User: The target is a Toprim domain-containing protein from Glutamicibacter.

Target sequence: MSEATIRAFKLGVVADPASGHSNYRGRICIPYLVPNGDVMKLRFRAVPPYEGNAKYLDVAGGSPRMFNTQALTRGGRTIYITEGEVEAITLTQLGYPAVGIAGTQAWQPHFKRMLDGYSRIVVTVDNDDGGAGVEFANHVSAEMEDHEVIHVKAPEGHDINSLFVAESADAVNDLMRRALSTHS

Starting minibinder: MFLYVKRFEVLPDSFRVEVGVKPDDGPEVTTSFTVPRSDAIEDDEEIVNRRRITVTLDDGRVVVFELKVIYFKAEGFGRIEVIKGNIEYRSN

All structures and changes in binding discussed here are predicted, not measured.

How does the first candidate fare, with the binder's Phe2 to Tyr and Val64 to Thr?

Expert: It comes out ahead in the prediction. On the binder's first strand, Phe2 lies against the target's loop at Gly75 and Gly76. Tyr keeps that packing, reaches the target's Arg77 and hydrogen-bonds to the Gly76 backbone. Position 64, on the fifth strand, has no lasting target contact either way. Tyr2 is the likelier cause, though the changes arrive together, and both carry forward in the best design so far.

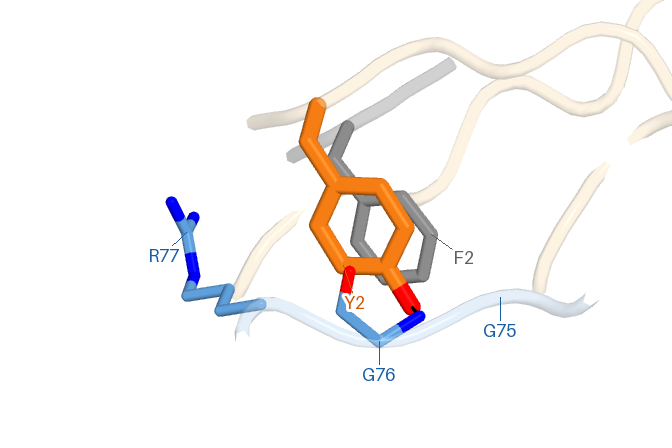
Phe2 to Tyr beside the target's Gly75, Gly76 and Arg77, with the old side chain gray, the new one orange and target residues blue. Here and below, any dashes link polar atoms that lie close in one sampled model; a bond that most other predictions lack is treated as absent in the text.

User: What about the same swap on the binder's sixth strand, Phe77 to Tyr?

Expert: This candidate falls behind the best design so far in the prediction. Either ring rests on the target's Pro35, Thr69, Leu72 and Met114. The patch is largely nonpolar, so the hydroxyl may be shielded from water without gaining a hydrogen bond. Phe77 stays.

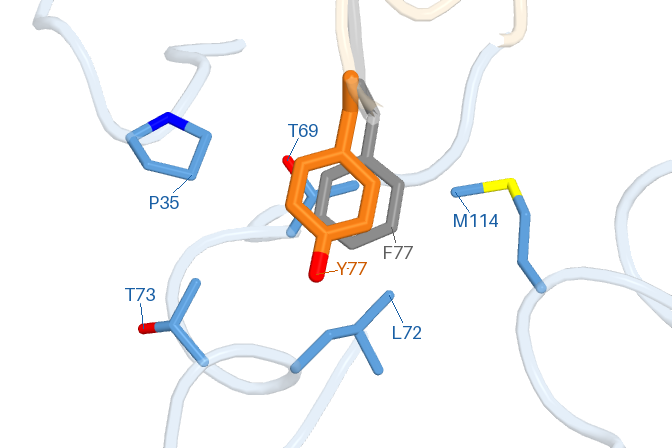
Phe77 to Tyr among the target's Pro35, Thr69, Leu72, Thr73 and Met114.

User: And the binder's Tyr2 to Gln?

Expert: The prediction puts it behind. Gln still touches the target's Gly76 and hydrogen-bonds to its backbone, but gives up the packing on Gly75 and Arg77. The hydrogen bond alone seems insufficient: glycines leave the backbone exposed, and a flat ring can cover it better than a slender chain.

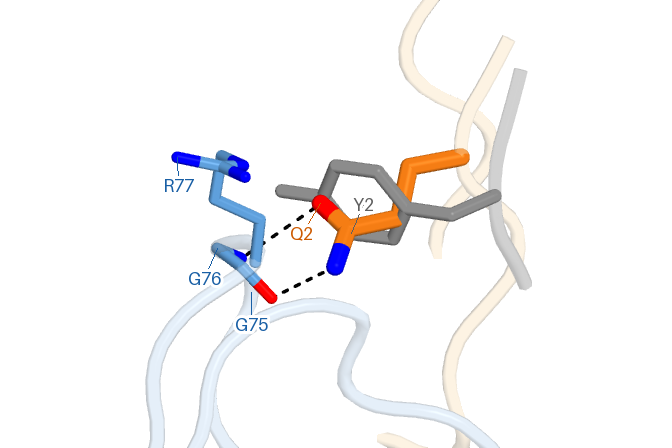
Tyr2 to Gln near the target's Gly75, Gly76 and Arg77.

User: Further along that binder strand, what does Lys6 to Glu do?

Expert: It comes out far behind in the prediction. Lys6 only grazes the target's Thr73, and Glu has no lasting contact. Its neighbours suffer too: the binder's Tyr2 leaves the target's Gly76 and Arg77, and the binder's Tyr4 leaves Thr73. Reversing the charge may disturb how the whole strand sits.

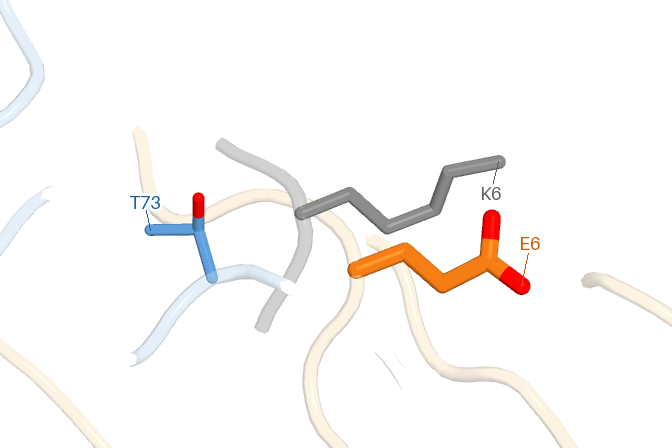
Lys6 to Glu near the target's Thr73.

User: Suppose the binder takes Tyr2 to Arg together with Lys6 to Leu?

Expert: That pair lands far behind in the prediction. Arg2 merely brushes the target's Gly75 and Gly76, without the hydrogen bond, and its positive charge may be unwelcome near Arg77. Leu6 makes no lasting contact, and the binder's Tyr4 again loses the target's Thr73. Either change could be responsible.

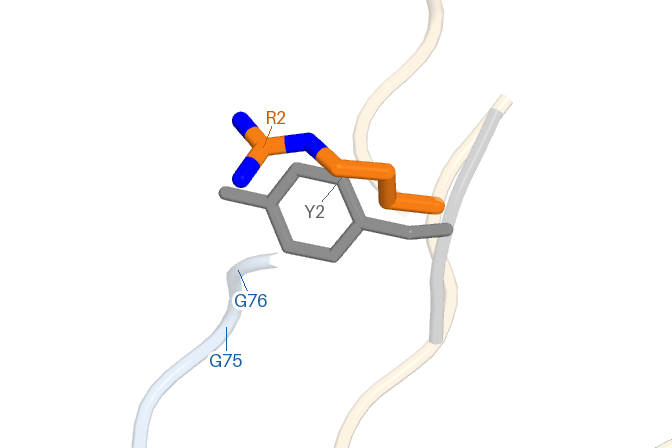
Tyr2 to Arg by the target's Gly75 and Gly76, with the old binder overlaid on the new pose.

User: How does a larger ring do, with the binder's Tyr2 to Trp?

Expert: It comes out about level in the prediction. Trp packs on the target's Gly76 and Arg77 but loses Gly75 and the hydrogen bond, while the binder's Tyr4 parts from Thr73. The binder's terminal Asn92 now hydrogen-bonds to the target's Gly76 backbone and touches Tyr118, which may compensate. Tyr2 is retained.

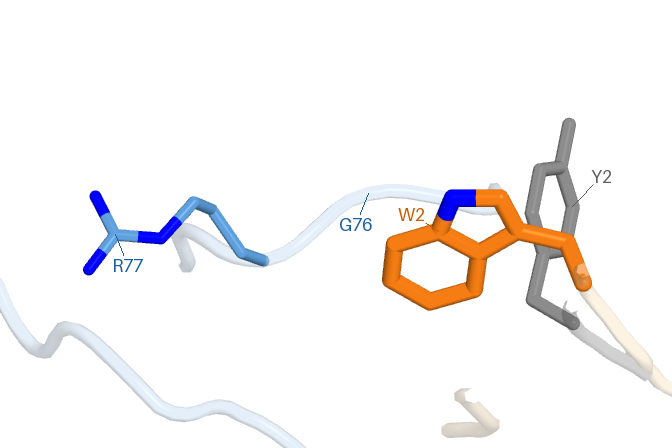
Tyr2 to Trp by the target's Gly76 and Arg77, with the old binder overlaid on the new pose.

User: What if Tyr2 to Trp is combined with Arg79 to Leu on the binder's sixth strand?

Expert: The combination comes out behind in the prediction. Arg79 touches the target's Met114 and hydrogen-bonds to the backbone of Arg113. Leu keeps Met114 and adds the target's Leu72, but its side chain cannot make that bond. Since Trp2 alone is about level, Leu79 is the probable cause, although here Trp2 also packs only on the target's Gly76.

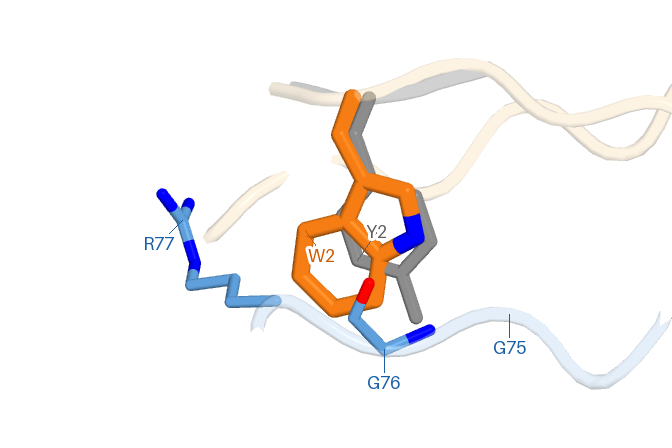
Tyr2 to Trp alongside the target's Gly75, Gly76 and Arg77.

User: What happens with Asp24 to Phe, in a binder loop?

Expert: In the prediction it drops far behind. Asp24 forms a salt bridge with the target's Arg77, whereas Phe finds no lasting partner. The binder's Tyr2 also loses its hydrogen bond and its packing on Gly76 and Arg77. The salt bridge may therefore help hold this target loop against the tyrosine.

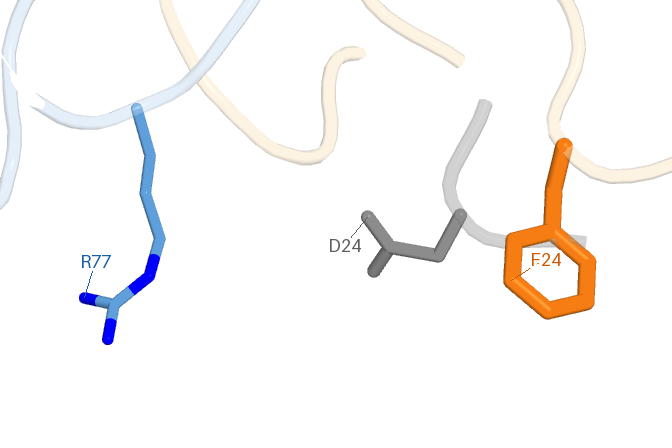
Asp24 to Phe near the target's Arg77.

User: And Glu75 to Phe, in another binder loop?

Expert: This one also finishes far behind in the prediction. Glu75 lies against the target's Arg65, His110 and Met114, hydrogen-bonding to His110 and to the Met66 backbone. With Phe, the complex has no reliable modelled arrangement, so new contacts cannot be described. A bulky ring that cannot make those bonds is plausibly a poor fit.

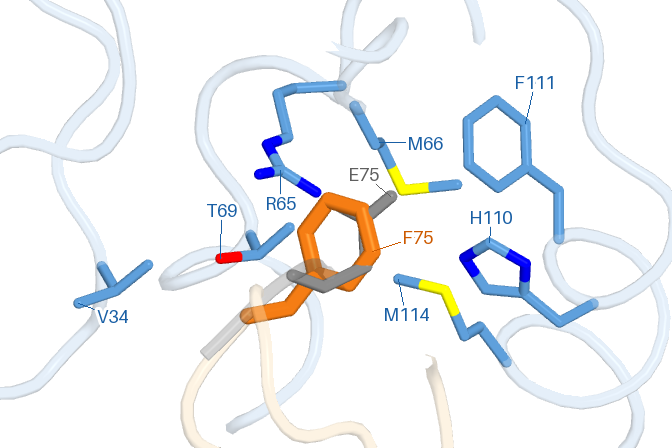
Glu75 to Phe with the target's Val34, Arg65, Met66, Thr69, His110, Phe111 and Met114.

User: Does the binder's Ile41 to Thr make a difference?

Expert: It ends up roughly even in the prediction. Neither side chain at this loop position stays in touch with the target, which fits the outcome. Ile41 remains.

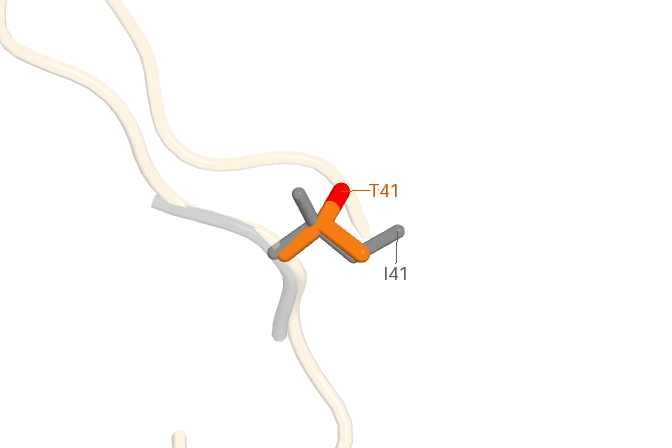
Ile41 to Thr, with no target residue near enough to be drawn.

User: What about the binder's Tyr2 to Phe with Lys6 to Glu?

Expert: Together they come out far behind in the prediction. Phe2 packs only on the target's Arg77, and Glu6 has no lasting contact. The binder's Tyr4 loses the target's Thr73 and Arg74, while the binder's Ile70 picks up Arg113. Glu6 alone already causes a large setback, so this says little about Phe versus Tyr.

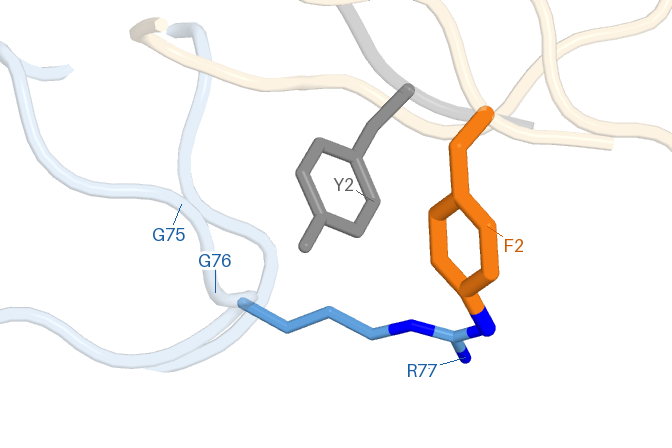
Tyr2 to Phe beside the target's Gly75, Gly76 and Arg77.

User: How about Tyr2 to Glu, plus Glu46 to Pro on the binder's fourth strand?

Expert: The prediction leaves this candidate far behind. Glu2 has no lasting hold on the target, and the binder's Tyr4 comes away from Thr73, Arg74 and Gly75. Glu46 forms a salt bridge with the target's Arg113, which Pro only skims, and the binder's Lys68 now sits near that like charge. Proline may also distort the strand. With two regions disturbed, neither change can be singled out.

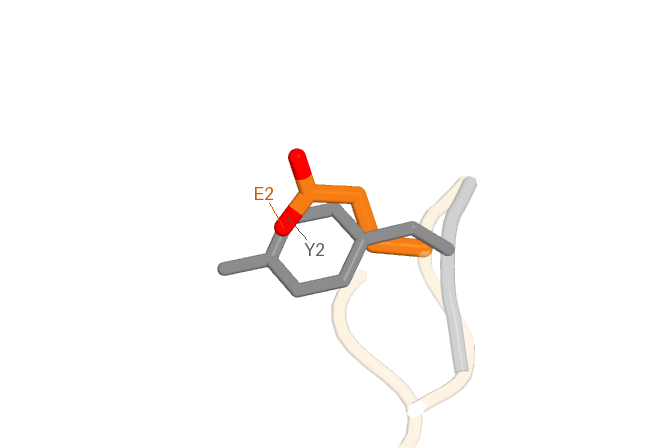
Tyr2 to Glu, with the old binder overlaid on the new pose and no target residue close enough to show.

User: And the binder's Asp24 to Glu with Phe77 to Trp?

Expert: These come out far behind in the prediction. Glu24 keeps the charge but loses the salt bridge to the target's Arg77, and the binder's Tyr2 loses that arginine too. Trp77 still meets the target's Pro35, Leu72 and Met114, but not Thr69. Both replacements may be too large, though their effects are not separated.

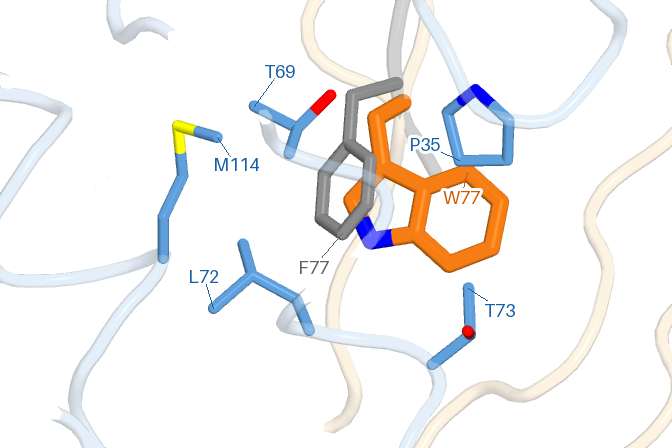
Phe77 to Trp among the target's Pro35, Thr69, Leu72, Thr73 and Met114.

User: What does Phe72 to Leu do, on the binder's fifth strand?

Expert: It comes out ahead in the prediction. Phe72 lies on a target helix, against His110, Arg113 and Met114. Leu touches only Met114, while the binder's Arg79 gains packing on Arg113. The smaller side chain may let its neighbours settle better, although the contacts do not fully explain the gain. The change is kept in the best design so far.

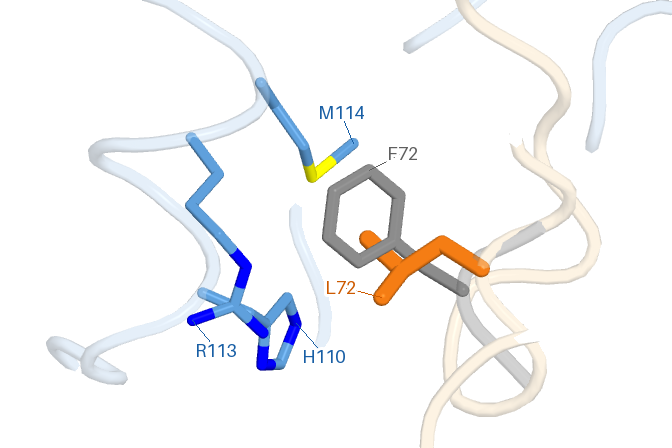
Phe72 to Leu against the target's His110, Arg113 and Met114.

User: From there, how does the binder's Asp24 to Gln fare?

Expert: It trails far behind in the prediction. Neutral Gln loses the salt bridge with the target's Arg77, and the binder's Tyr2 stops packing on Gly76 and Arg77. A new backbone hydrogen bond between the binder's Arg90 and the target's Gly117 does not appear to compensate. Every replacement tried for Asp24 loses the bridge, suggesting that both charge and length matter.

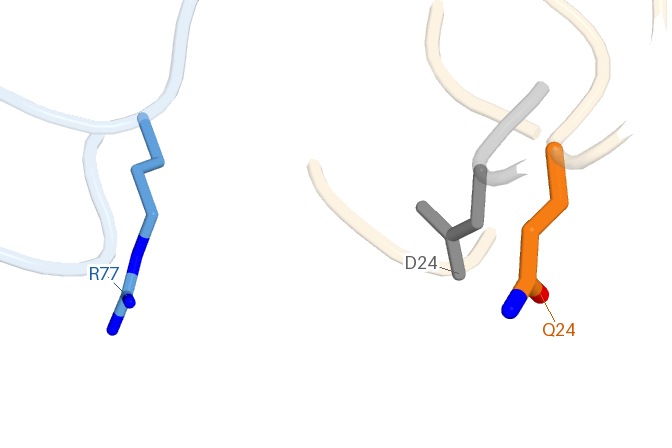
Asp24 to Gln near the target's Arg77.

User: What if two binder acids are shortened, Glu46 to Asp and Glu75 to Asp?

Expert: The candidate comes out far behind in the prediction. Asp46 preserves the salt bridge with the target's Arg113. Asp75 keeps the target's His110 and Met114, but loses the packing on Arg65 and the hydrogen bond to the Met66 backbone. That points to insufficient reach at position 75, though neither change is tried alone.

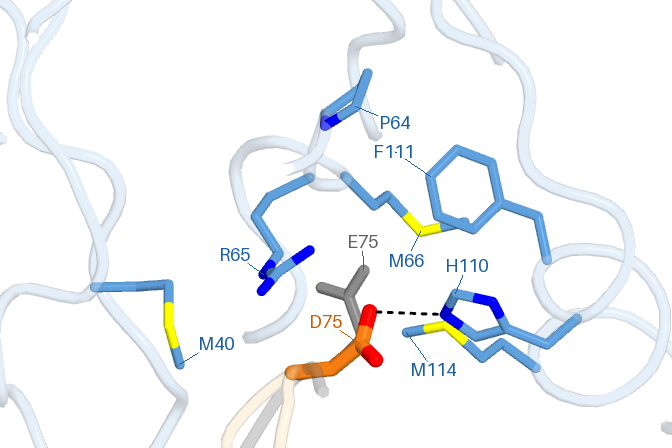
Glu75 to Asp with the target's Met40, Pro64, Arg65, Met66, His110, Phe111 and Met114.

User: And the binder's Glu46 to Arg?

Expert: The prediction places it far behind. The change puts a positive charge where Glu pairs with the target's Arg113. No dependable arrangement of the complex emerges, so repulsion is a reasonable inference only. Glu46 stays.

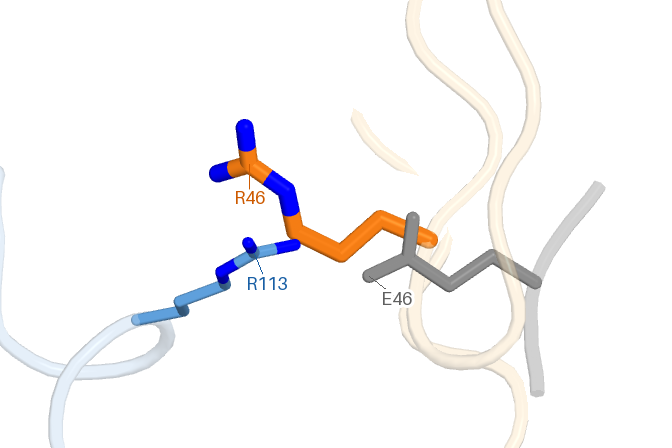
Glu46 to Arg near the target's Arg113.

User: Which design is best overall, and what does this target want from a binder?

Expert: The best carries Phe2 to Tyr, Val64 to Thr and Phe72 to Leu. It comes out far ahead of the start in the prediction, with a confidently modelled interface.

Final sequence: MYLYVKRFEVLPDSFRVEVGVKPDDGPEVTTSFTVPRSDAIEDDEEIVNRRRITVTLDDGRVVTFELKVIYLKAEGFGRIEVIKGNIEYRSN

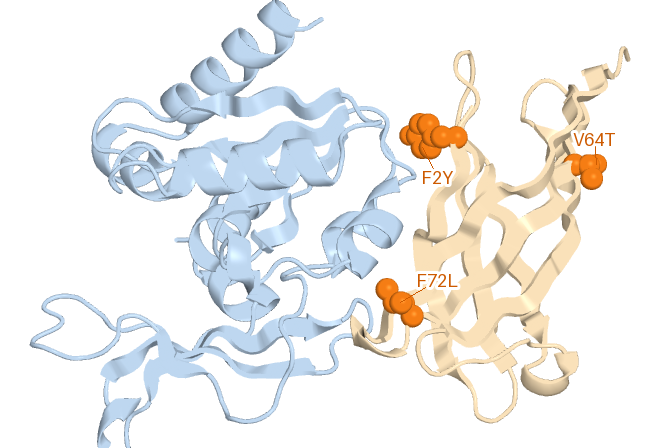
The whole final complex, with the target pale blue, the binder pale orange and side chains that differ from the start as orange spheres.

Along the target's stretch from Thr73 to Arg77, the predictions favor flat aromatic side chains. The binder's Tyr2 combines packing with a backbone hydrogen bond, Trp does about as well there, and Tyr4 lies alongside. They also favor the binder's short, acidic Asp24 opposite the target's Arg77, and keeping Lys6 despite its slight contact.

Around the target's Met114, the predictions favor modest nonpolar side chains: the binder's Phe77 on the patch that includes Pro35, Thr69 and Leu72, and Leu at binder position 72. Polar contacts surround these. The binder's Glu75 spans the target's His110 and Met66 backbone, and its Ala74 backbone bonds to Arg65. The target's Arg113 takes a backbone hydrogen bond from the binder's Arg79 and salt bridges from Glu46 and, in the final design, Glu45.

The predictions argue against removing or reversing the binder's charges at positions 6, 24 and 46, putting a ring at 75 or adding a hydroxyl at 77. Less certainly, since these come from paired changes, they disfavor altering the length of Asp24 or Glu75 and replacing Arg79 with a nonpolar side chain.